The starting design was an 81-residue helical minibinder, modelled against an ArsR/SmtB family metalloregulator, a transcription factor from Shewanella.

Starting binder: GFEDLVRRYAEAFARQFFGDDPDVNDQLVRDIAEHIYDNALMEGRRTGDRRALRRWFRELARRFARANPRAYRAFMRVVNQ

Target: MKPTTAQAQQQRLNNRVAVLKALAHPTRLWLVEQLEQQERCVCELTDGVDADISTVSKHLSLLRQAGIVTSRREGKQIYYRLETPCLLGMLTCIETALETKTPGCCGN

In silico complex, binder last:
């Protein structure tokens, strides 16, 4: 299929919004950060958050649907890895911007 | 068998608690069910005990009883069969 130029531009914006929406949750940001160094199984990720496995599973599925993480099955376990590691650079940029705006008052 | 029971409960759980979630489509419901299945199966492999399996799912579902009592009751009917 060959969309028009306007349709292609709108699709690119929609894709960016989908990624930003998937990241707009503290638990999902934390999960992305845990995947920086290595892939991890769902059980390991669940142990690190104050949420049950079903809620963590929803978060991981939302990240996967947005293309931020990918998964593979190995035996009876599902492992997740970060598919777009460049997003960590974006998070760092946000943190730097926040430190510039409110140094010392809020600690960020 | 035992694995079929785990899968039945995991699928019912995902459908009841996430099937009406506006952020969750049918594919995500299936993904959530798969994660629940795998986690419940790991917990149940040491025992194969259907009673312990049902207890695990009841405890998981109880976390949703106030927020979604309709889904909780529907799921509990599945587990209590």
């Amino acid at each position: 299929m060959k969309p028009t130029t306007a349709q292609a531009q709108q699709q690119r914006l929609n894709n960016r919004v989908a990624v930003l929406k998937a990241l707009a949750h503290p638990t999902r940001l934390w999960l992305v950060e845990q995947l920086e160094q290595q892939e991890r199984c769902v059980c390991e990720l669940t142990d690190g958050v104050d949420a049950d496995i079903s809620t963590v599973s929803k978060h991981l599925s939302l990240l996967r649907q947005a293309g931020i993480v990918t998964s593979r099955r190995e035996g009876k376990q599902i492992y997740y890895r970060l598919e777009t590691p460049c997003l960590l650079g974006m998070l760092t940029c946000i943190e730097t911007a926040l430190e510039t705006k409110t140094p010392g008052c809020c600690g960020n | 068998g035992f694995e079929d029971l785990v899968r039945r409960y995991a699928e019912a759980f995902a459908r009841q608690f996430f099937g009406d979630d506006p952020d969750v489509n049918d594919q995500l419901v299936r993904d959530i069910a798969e994660h629940i299945y795998d986690n419940a199966l790991m917990e149940g492999r040491r025992t194969g005990d259907r009673r312990a399996l049902r207890r695990w799912f009841r405890e998981l579902a109880r976390r949703f009883a106030r927020a979604n009592p309709r889904a909780y009751r529907a799921f509990m009917r599945v587990v209590n069969q």

The binder's second helix made most of the contacts. It lay against the target helix running from Ile53 to Gln65 and reached across to the target's Arg73, Lys76, Ile78 and Tyr80, on neighbouring strands and the loop between them. The binder's first helix and the following loop met target Ser54 and Lys58, while its third helix rested on target Asp52 and Ile53. Every structure here, and every judgement that a change strengthened, weakened or preserved binding, came from computation rather than measurement. Each variant was built on and compared with the best design so far, called the template.

The first variant was E3D/L28F. The binder's Glu3, in helix 1, had formed a salt bridge with target Lys76, and its Leu28, in helix 2, had rested against target Ser61, Leu62 and Gln65. Predicted binding was weaker. The variant could not be placed reliably on the target, so there were no new contacts to read. A phenyl ring may have been too bulky at position 28, but the two substitutions were not tested apart.

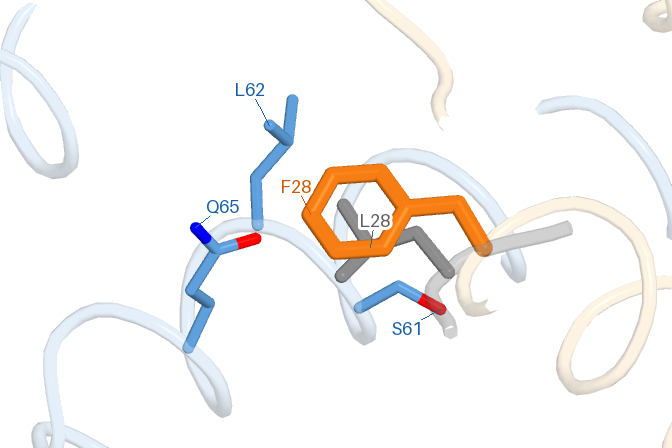
L28F beside target Ser61, Leu62 and Gln65, with the old side chain in gray, the new one in orange and target residues in blue. Each close-up shows one of several predicted models, with close polar atoms joined by dashes; the description keeps to bonds found in a majority of the models.

Y37H replaced a helix 2 tyrosine that had no lasting contact with the target. The prediction was essentially unchanged, and the template was kept. Histidine also stayed out of the interface, which probably explains the indifference. The binder's Arg45 no longer sat near the similarly charged target Lys76, with no evident benefit.

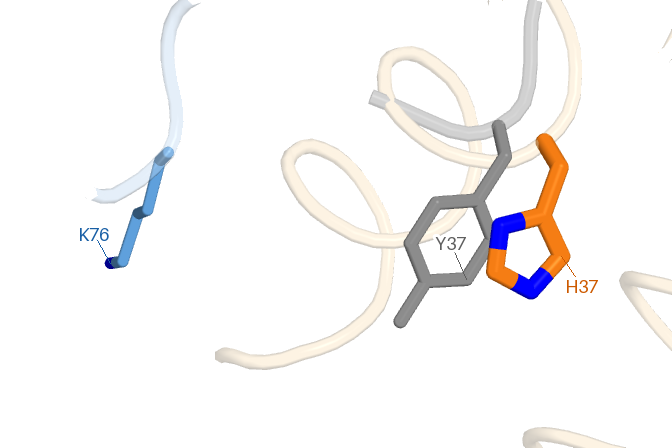
Y37H, shown with target Lys76.

I32L altered a helix 2 residue that lay against target Ser57 and Lys58. This variant came out far behind in the prediction, with no dependable binding arrangement. Leucine has the same atoms as isoleucine but branches one carbon farther from the backbone, so the site appeared to be sensitive to shape as well as hydrophobicity.

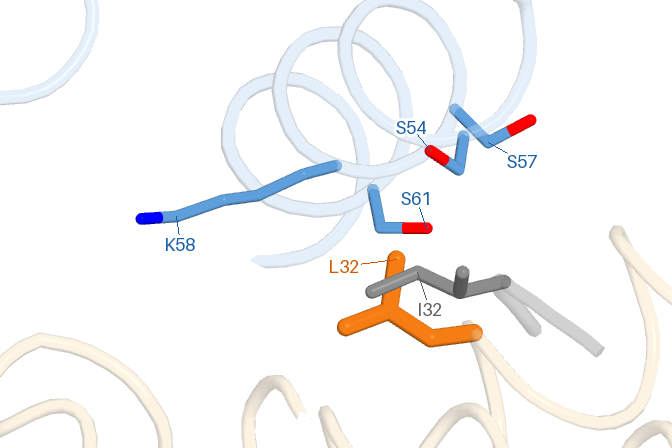
I32L among target Ser54, Ser57, Lys58 and Ser61.

One turn along the helix, I36Q changed an isoleucine that touched target Ser54. Predicted binding was much weaker, and the binder's position became uncertain. Glutamine may seem a natural neighbour for serine, but burying an amide is costly unless its hydrogen bonds are satisfied, and a compact nonpolar side chain probably suited this spot better.

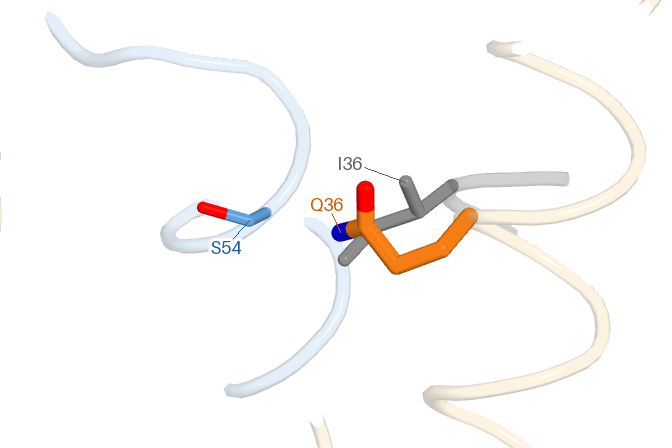
I36Q next to target Ser54.

E3S/D38L removed two acidic side chains from the binder. Glu3 had paired with target Lys76, while Asp38, in helix 2, had formed a salt bridge with target Arg73 and leaned on Lys76. The variant came out far ahead in the prediction and became the template. Ser3 made no persistent contact, whereas Leu38 nestled against target Arg73, Lys76 and Ile78. Arginine and lysine carry their charges on long hydrocarbon stems, which together with an isoleucine can offer a good surface for leucine. That is a plausible source of the gain, although neither substitution was tested alone.

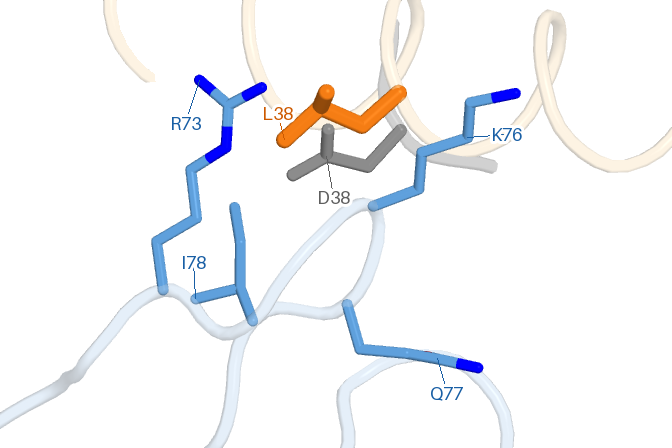
D38L with target Arg73, Lys76, Gln77 and Ile78.

On this template, F18R replaced a helix 1 phenylalanine that covered target Ser54 and Lys58. Predicted binding fell sharply, and no trustworthy complex emerged. The substitution removed a broad nonpolar face and put a positive charge near the target's lysine, either of which could have been costly.

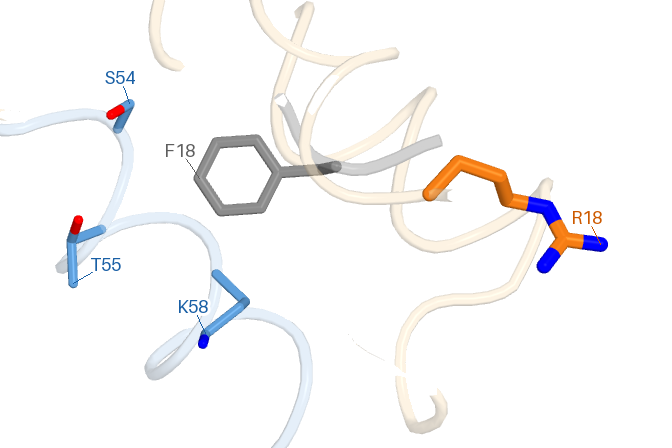
F18R facing target Ser54, Thr55 and Lys58.

In E34M/R63V, both original residues had formed salt bridges: the binder's Glu34, in helix 2, with target Arg73, and its Arg63, in helix 3, with target Asp52, against which it also lay. The pair finished far behind the template in the prediction. Where the variant would sit was unclear. Losing charge pairs on both flanks of the interface was a likely cause, but the share of each substitution remained unknown.

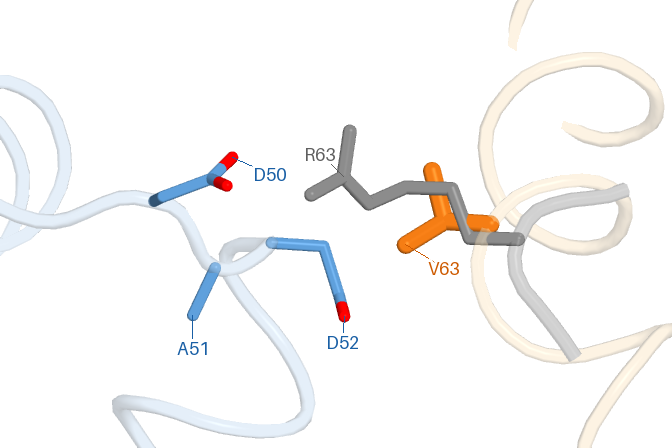
R63V near target Asp50, Ala51 and Asp52, with the variant superimposed on the template's pose.

H35V changed the middle of helix 2, where histidine fitted among target Val42, Ser57, Ile78 and Tyr80 and hydrogen-bonded to that tyrosine. The result was weaker predicted binding. Valine still touched target Val42, Ser57 and Ile78 and added Ile53, but it lost Tyr80 altogether, and the binder's Ile32 lost a contact with target Ser54. Valine was probably too short for the site, and its side chain cannot form hydrogen bonds.

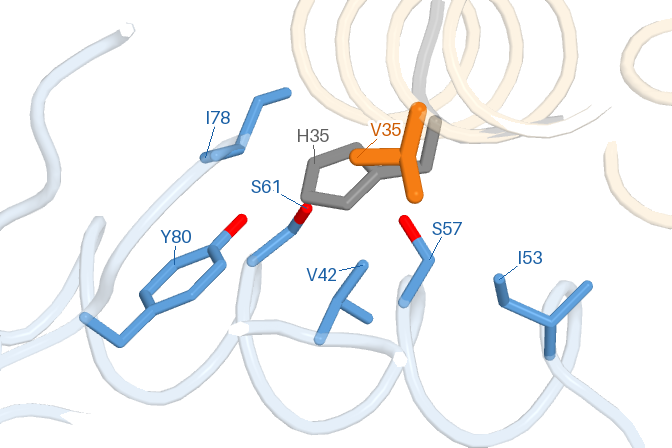
H35V surrounded by target Val42, Ile53, Ser57, Ser61, Ile78 and Tyr80.

L60F enlarged a helix 3 residue that sat on target Asp52 and Ile53. Binding was predicted to be far weaker. Phenylalanine kept only the Ile53 contact, while the binder's Phe13 came away from target Ser54 and its Arg63 no longer lay against Asp52. These losses suggested that the ring propped the neighbouring surfaces apart.

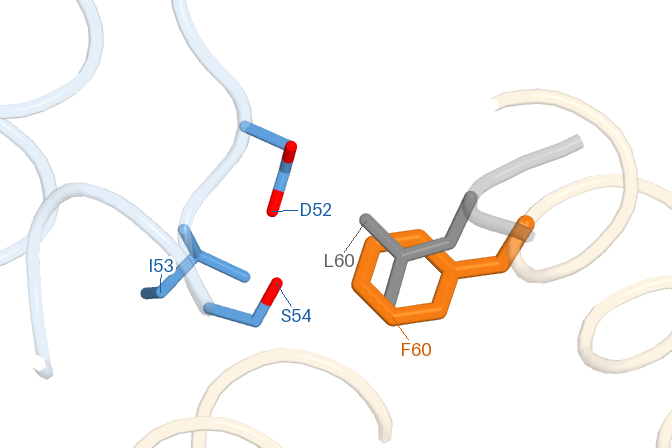
L60F beside target Asp52, Ile53 and Ser54.

Also in helix 3, W56F shrank a tryptophan that only grazed target Ile53. The variant came out level in the prediction and was not carried forward. Phenylalanine brushed the same residue just as lightly, so the larger ring had apparently added little to the interface.

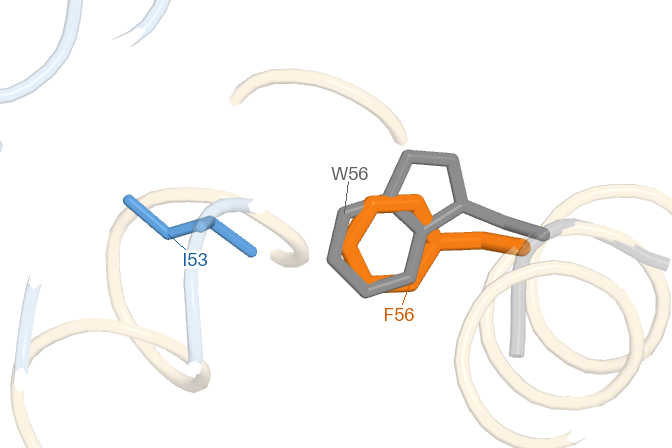
W56F near target Ile53.

F64H exchanged a helix 3 phenylalanine, which rested on target Asp52, for a smaller, polar ring. Predicted binding was stronger, and this variant became the template. His64 stayed against Asp52 and formed hydrogen bonds to both it and target Ser54, although the binder's Ile32 slipped off Ser54. Histidine likely helped by giving partners to polar groups that a phenyl ring could only cover.

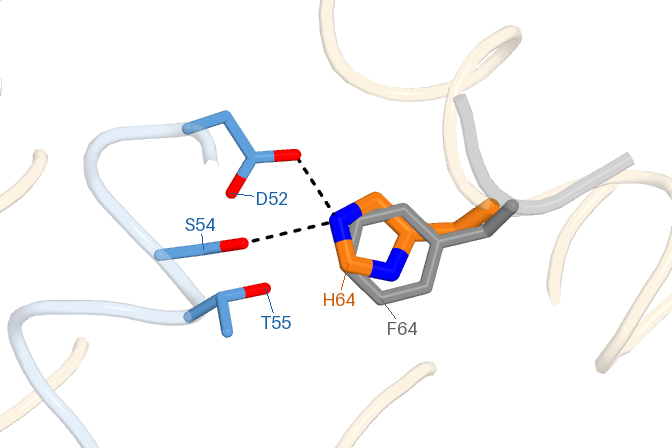
F64H with target Asp52, Ser54 and Thr55.

F18L returned to the helix 1 phenylalanine lying over target Ser54 and Lys58, this time keeping the position nonpolar. It fell far behind in the prediction. Leucine scarcely reached Lys58, and the binder's Val24, Leu41 and Leu60 lost their contacts with target Lys58, Lys76 and Ile53, respectively. Read alongside F18R, this suggested that the site depended on the ring's size and flat shape, and that avoiding a positive charge was not enough.

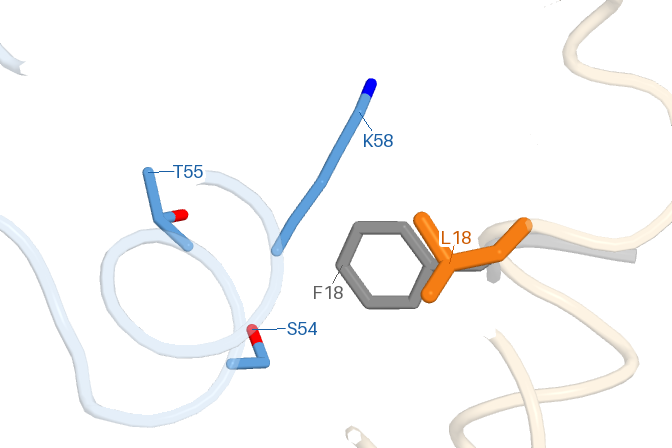
F18L facing target Ser54, Thr55 and Lys58.

E34G/H35M altered adjacent residues of helix 2. Glu34 had paired with target Arg73, and His35 had occupied the site formed by target Val42, Ser57, Ile78 and Tyr80. Predicted binding was much weaker. Methionine kept those neighbours but lacked the hydrogen bond to Tyr80, while glycine gave up the salt bridge and only skimmed Ile78. The binder's Leu28 and His64 also lost their packing against target Leu62 and Asp52, respectively. The missing polar interactions and glycine's tendency to destabilize helices could all have contributed.

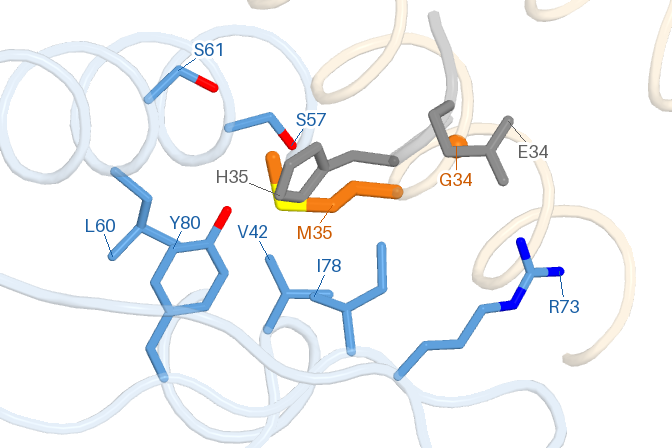
E34G/H35M with target Val42, Ser57, Leu60, Ser61, Arg73, Ile78 and Tyr80.

D23E lengthened an aspartate in the loop after helix 1, which had made only glancing contact with target Lys58 and Leu62. Predicted binding stayed about the same, so the template was retained. Glu23 lay along Lys58 and formed a salt bridge with it, and the binder's Arg45 gained contact with target Lys76. The added contacts did not explain the flat result, though exposed salt bridges often yield little because water competes for both charges.

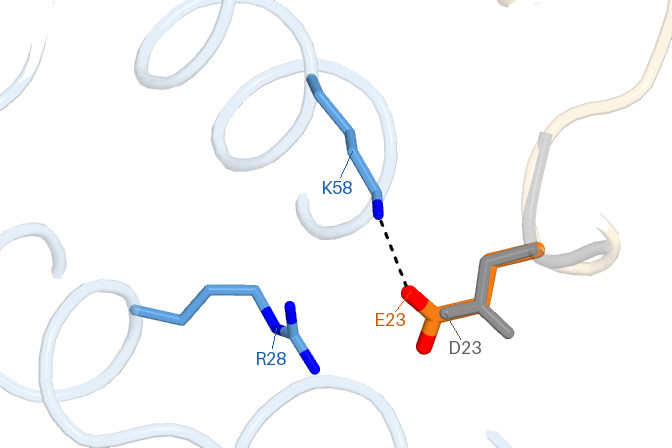
D23E, shown with target Arg28 and Lys58.

I32V/M42R combined two substitutions in helix 2. In the template, Ile32 touched target Ser57 and Lys58, and Met42 touched target Lys76. The prediction put this variant neither ahead nor behind, and it was set aside. Val32 kept the old contacts and added target Ser54, while Arg42 hydrogen-bonded to the backbone of Lys76 and lay against target Gln77. Nearby contacts were traded, with the binder's Asp31 gaining target Ser61, for example, and its Leu28 losing Gln65. Valine branches at the same carbon as isoleucine, which may be why it was tolerated where leucine was not, although Arg42 could have masked a cost.

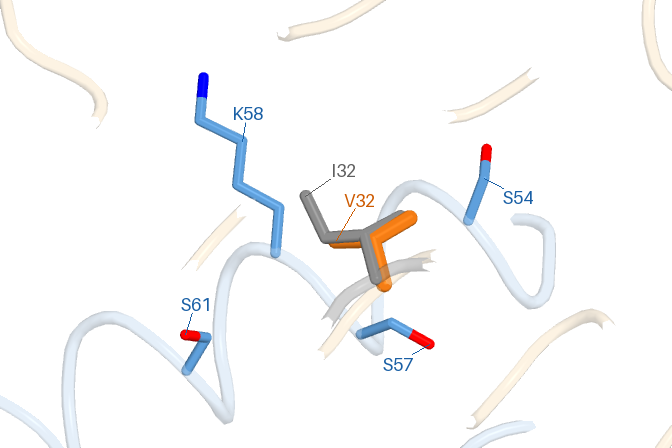
I32V among target Ser54, Ser57, Lys58 and Ser61.

L28I moved the branch point of the helix 2 leucine that rested against target Ser61, Leu62 and Gln65. The variant came out ahead in the prediction and became the template. Ile28 touched the same residues, but its surroundings shifted. The binder's Asp31 now met and hydrogen-bonded to target Ser61, and its Ile32 regained Ser54, while its Trp56 lost contact with Ile53. The benefit may therefore have been indirect, with isoleucine letting this stretch of helix settle more closely.

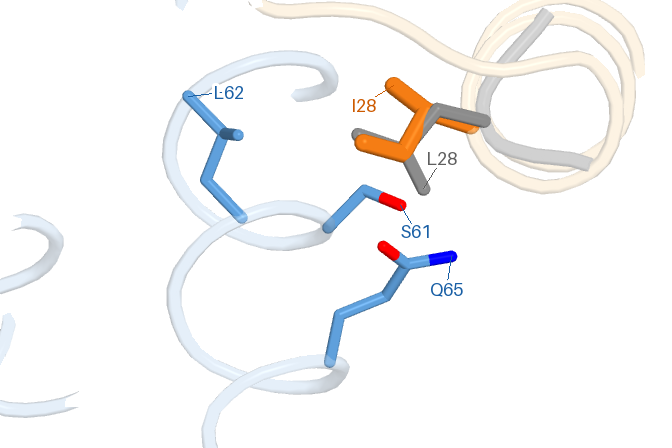
L28I beside target Ser61, Leu62 and Gln65.

The best design overall carried E3S/L28I/D38L/F64H. Its predicted binding was far stronger than that of the starting design, and its interface was modelled with confidence.

Final binder: GFSDLVRRYAEAFARQFFGDDPDVNDQIVRDIAEHIYLNALMEGRRTGDRRALRRWFRELARRHARANPRAYRAFMRVVNQ

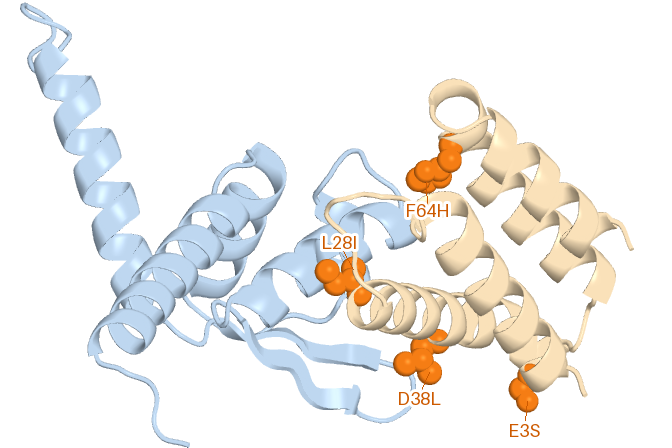
The whole final complex, with the target in pale blue, the binder in pale orange and the side chains changed by E3S/L28I/D38L/F64H as orange spheres.

Taken together, the predictions favored a binder whose second helix fitted closely against the target helix through compact, beta-branched side chains at Ile28, Ile32 and Ile36. At binder position 35 they favored histidine, which both filled its site and hydrogen-bonded to target Tyr80. Leucine at 38, introduced together with Ser3, suited the surface formed by target Arg73, Lys76 and Ile78. On the other helices, the preferred residues were an aromatic Phe18 over target Ser54 and Lys58, a modestly sized Leu60 on Asp52 and Ile53, and a hydrogen-bonding His64 beside Asp52 and Ser54. The best design also kept the acidic Asp21, Asp31 and Glu34 opposite target Lys58, Arg64 and Arg73, while binder positions 23, 37 and 56 accepted conservative changes.

The substitutions to avoid, according to the predictions, were those that removed the ring at binder position 18, shifted the branch at 32, dropped the hydrogen bond at 35, put an amide at 36 or added a bulky ring at 60. Phenylalanine at 28 and the loss of Glu34 or Arg63 also called for caution, although each was seen only in combination with another substitution.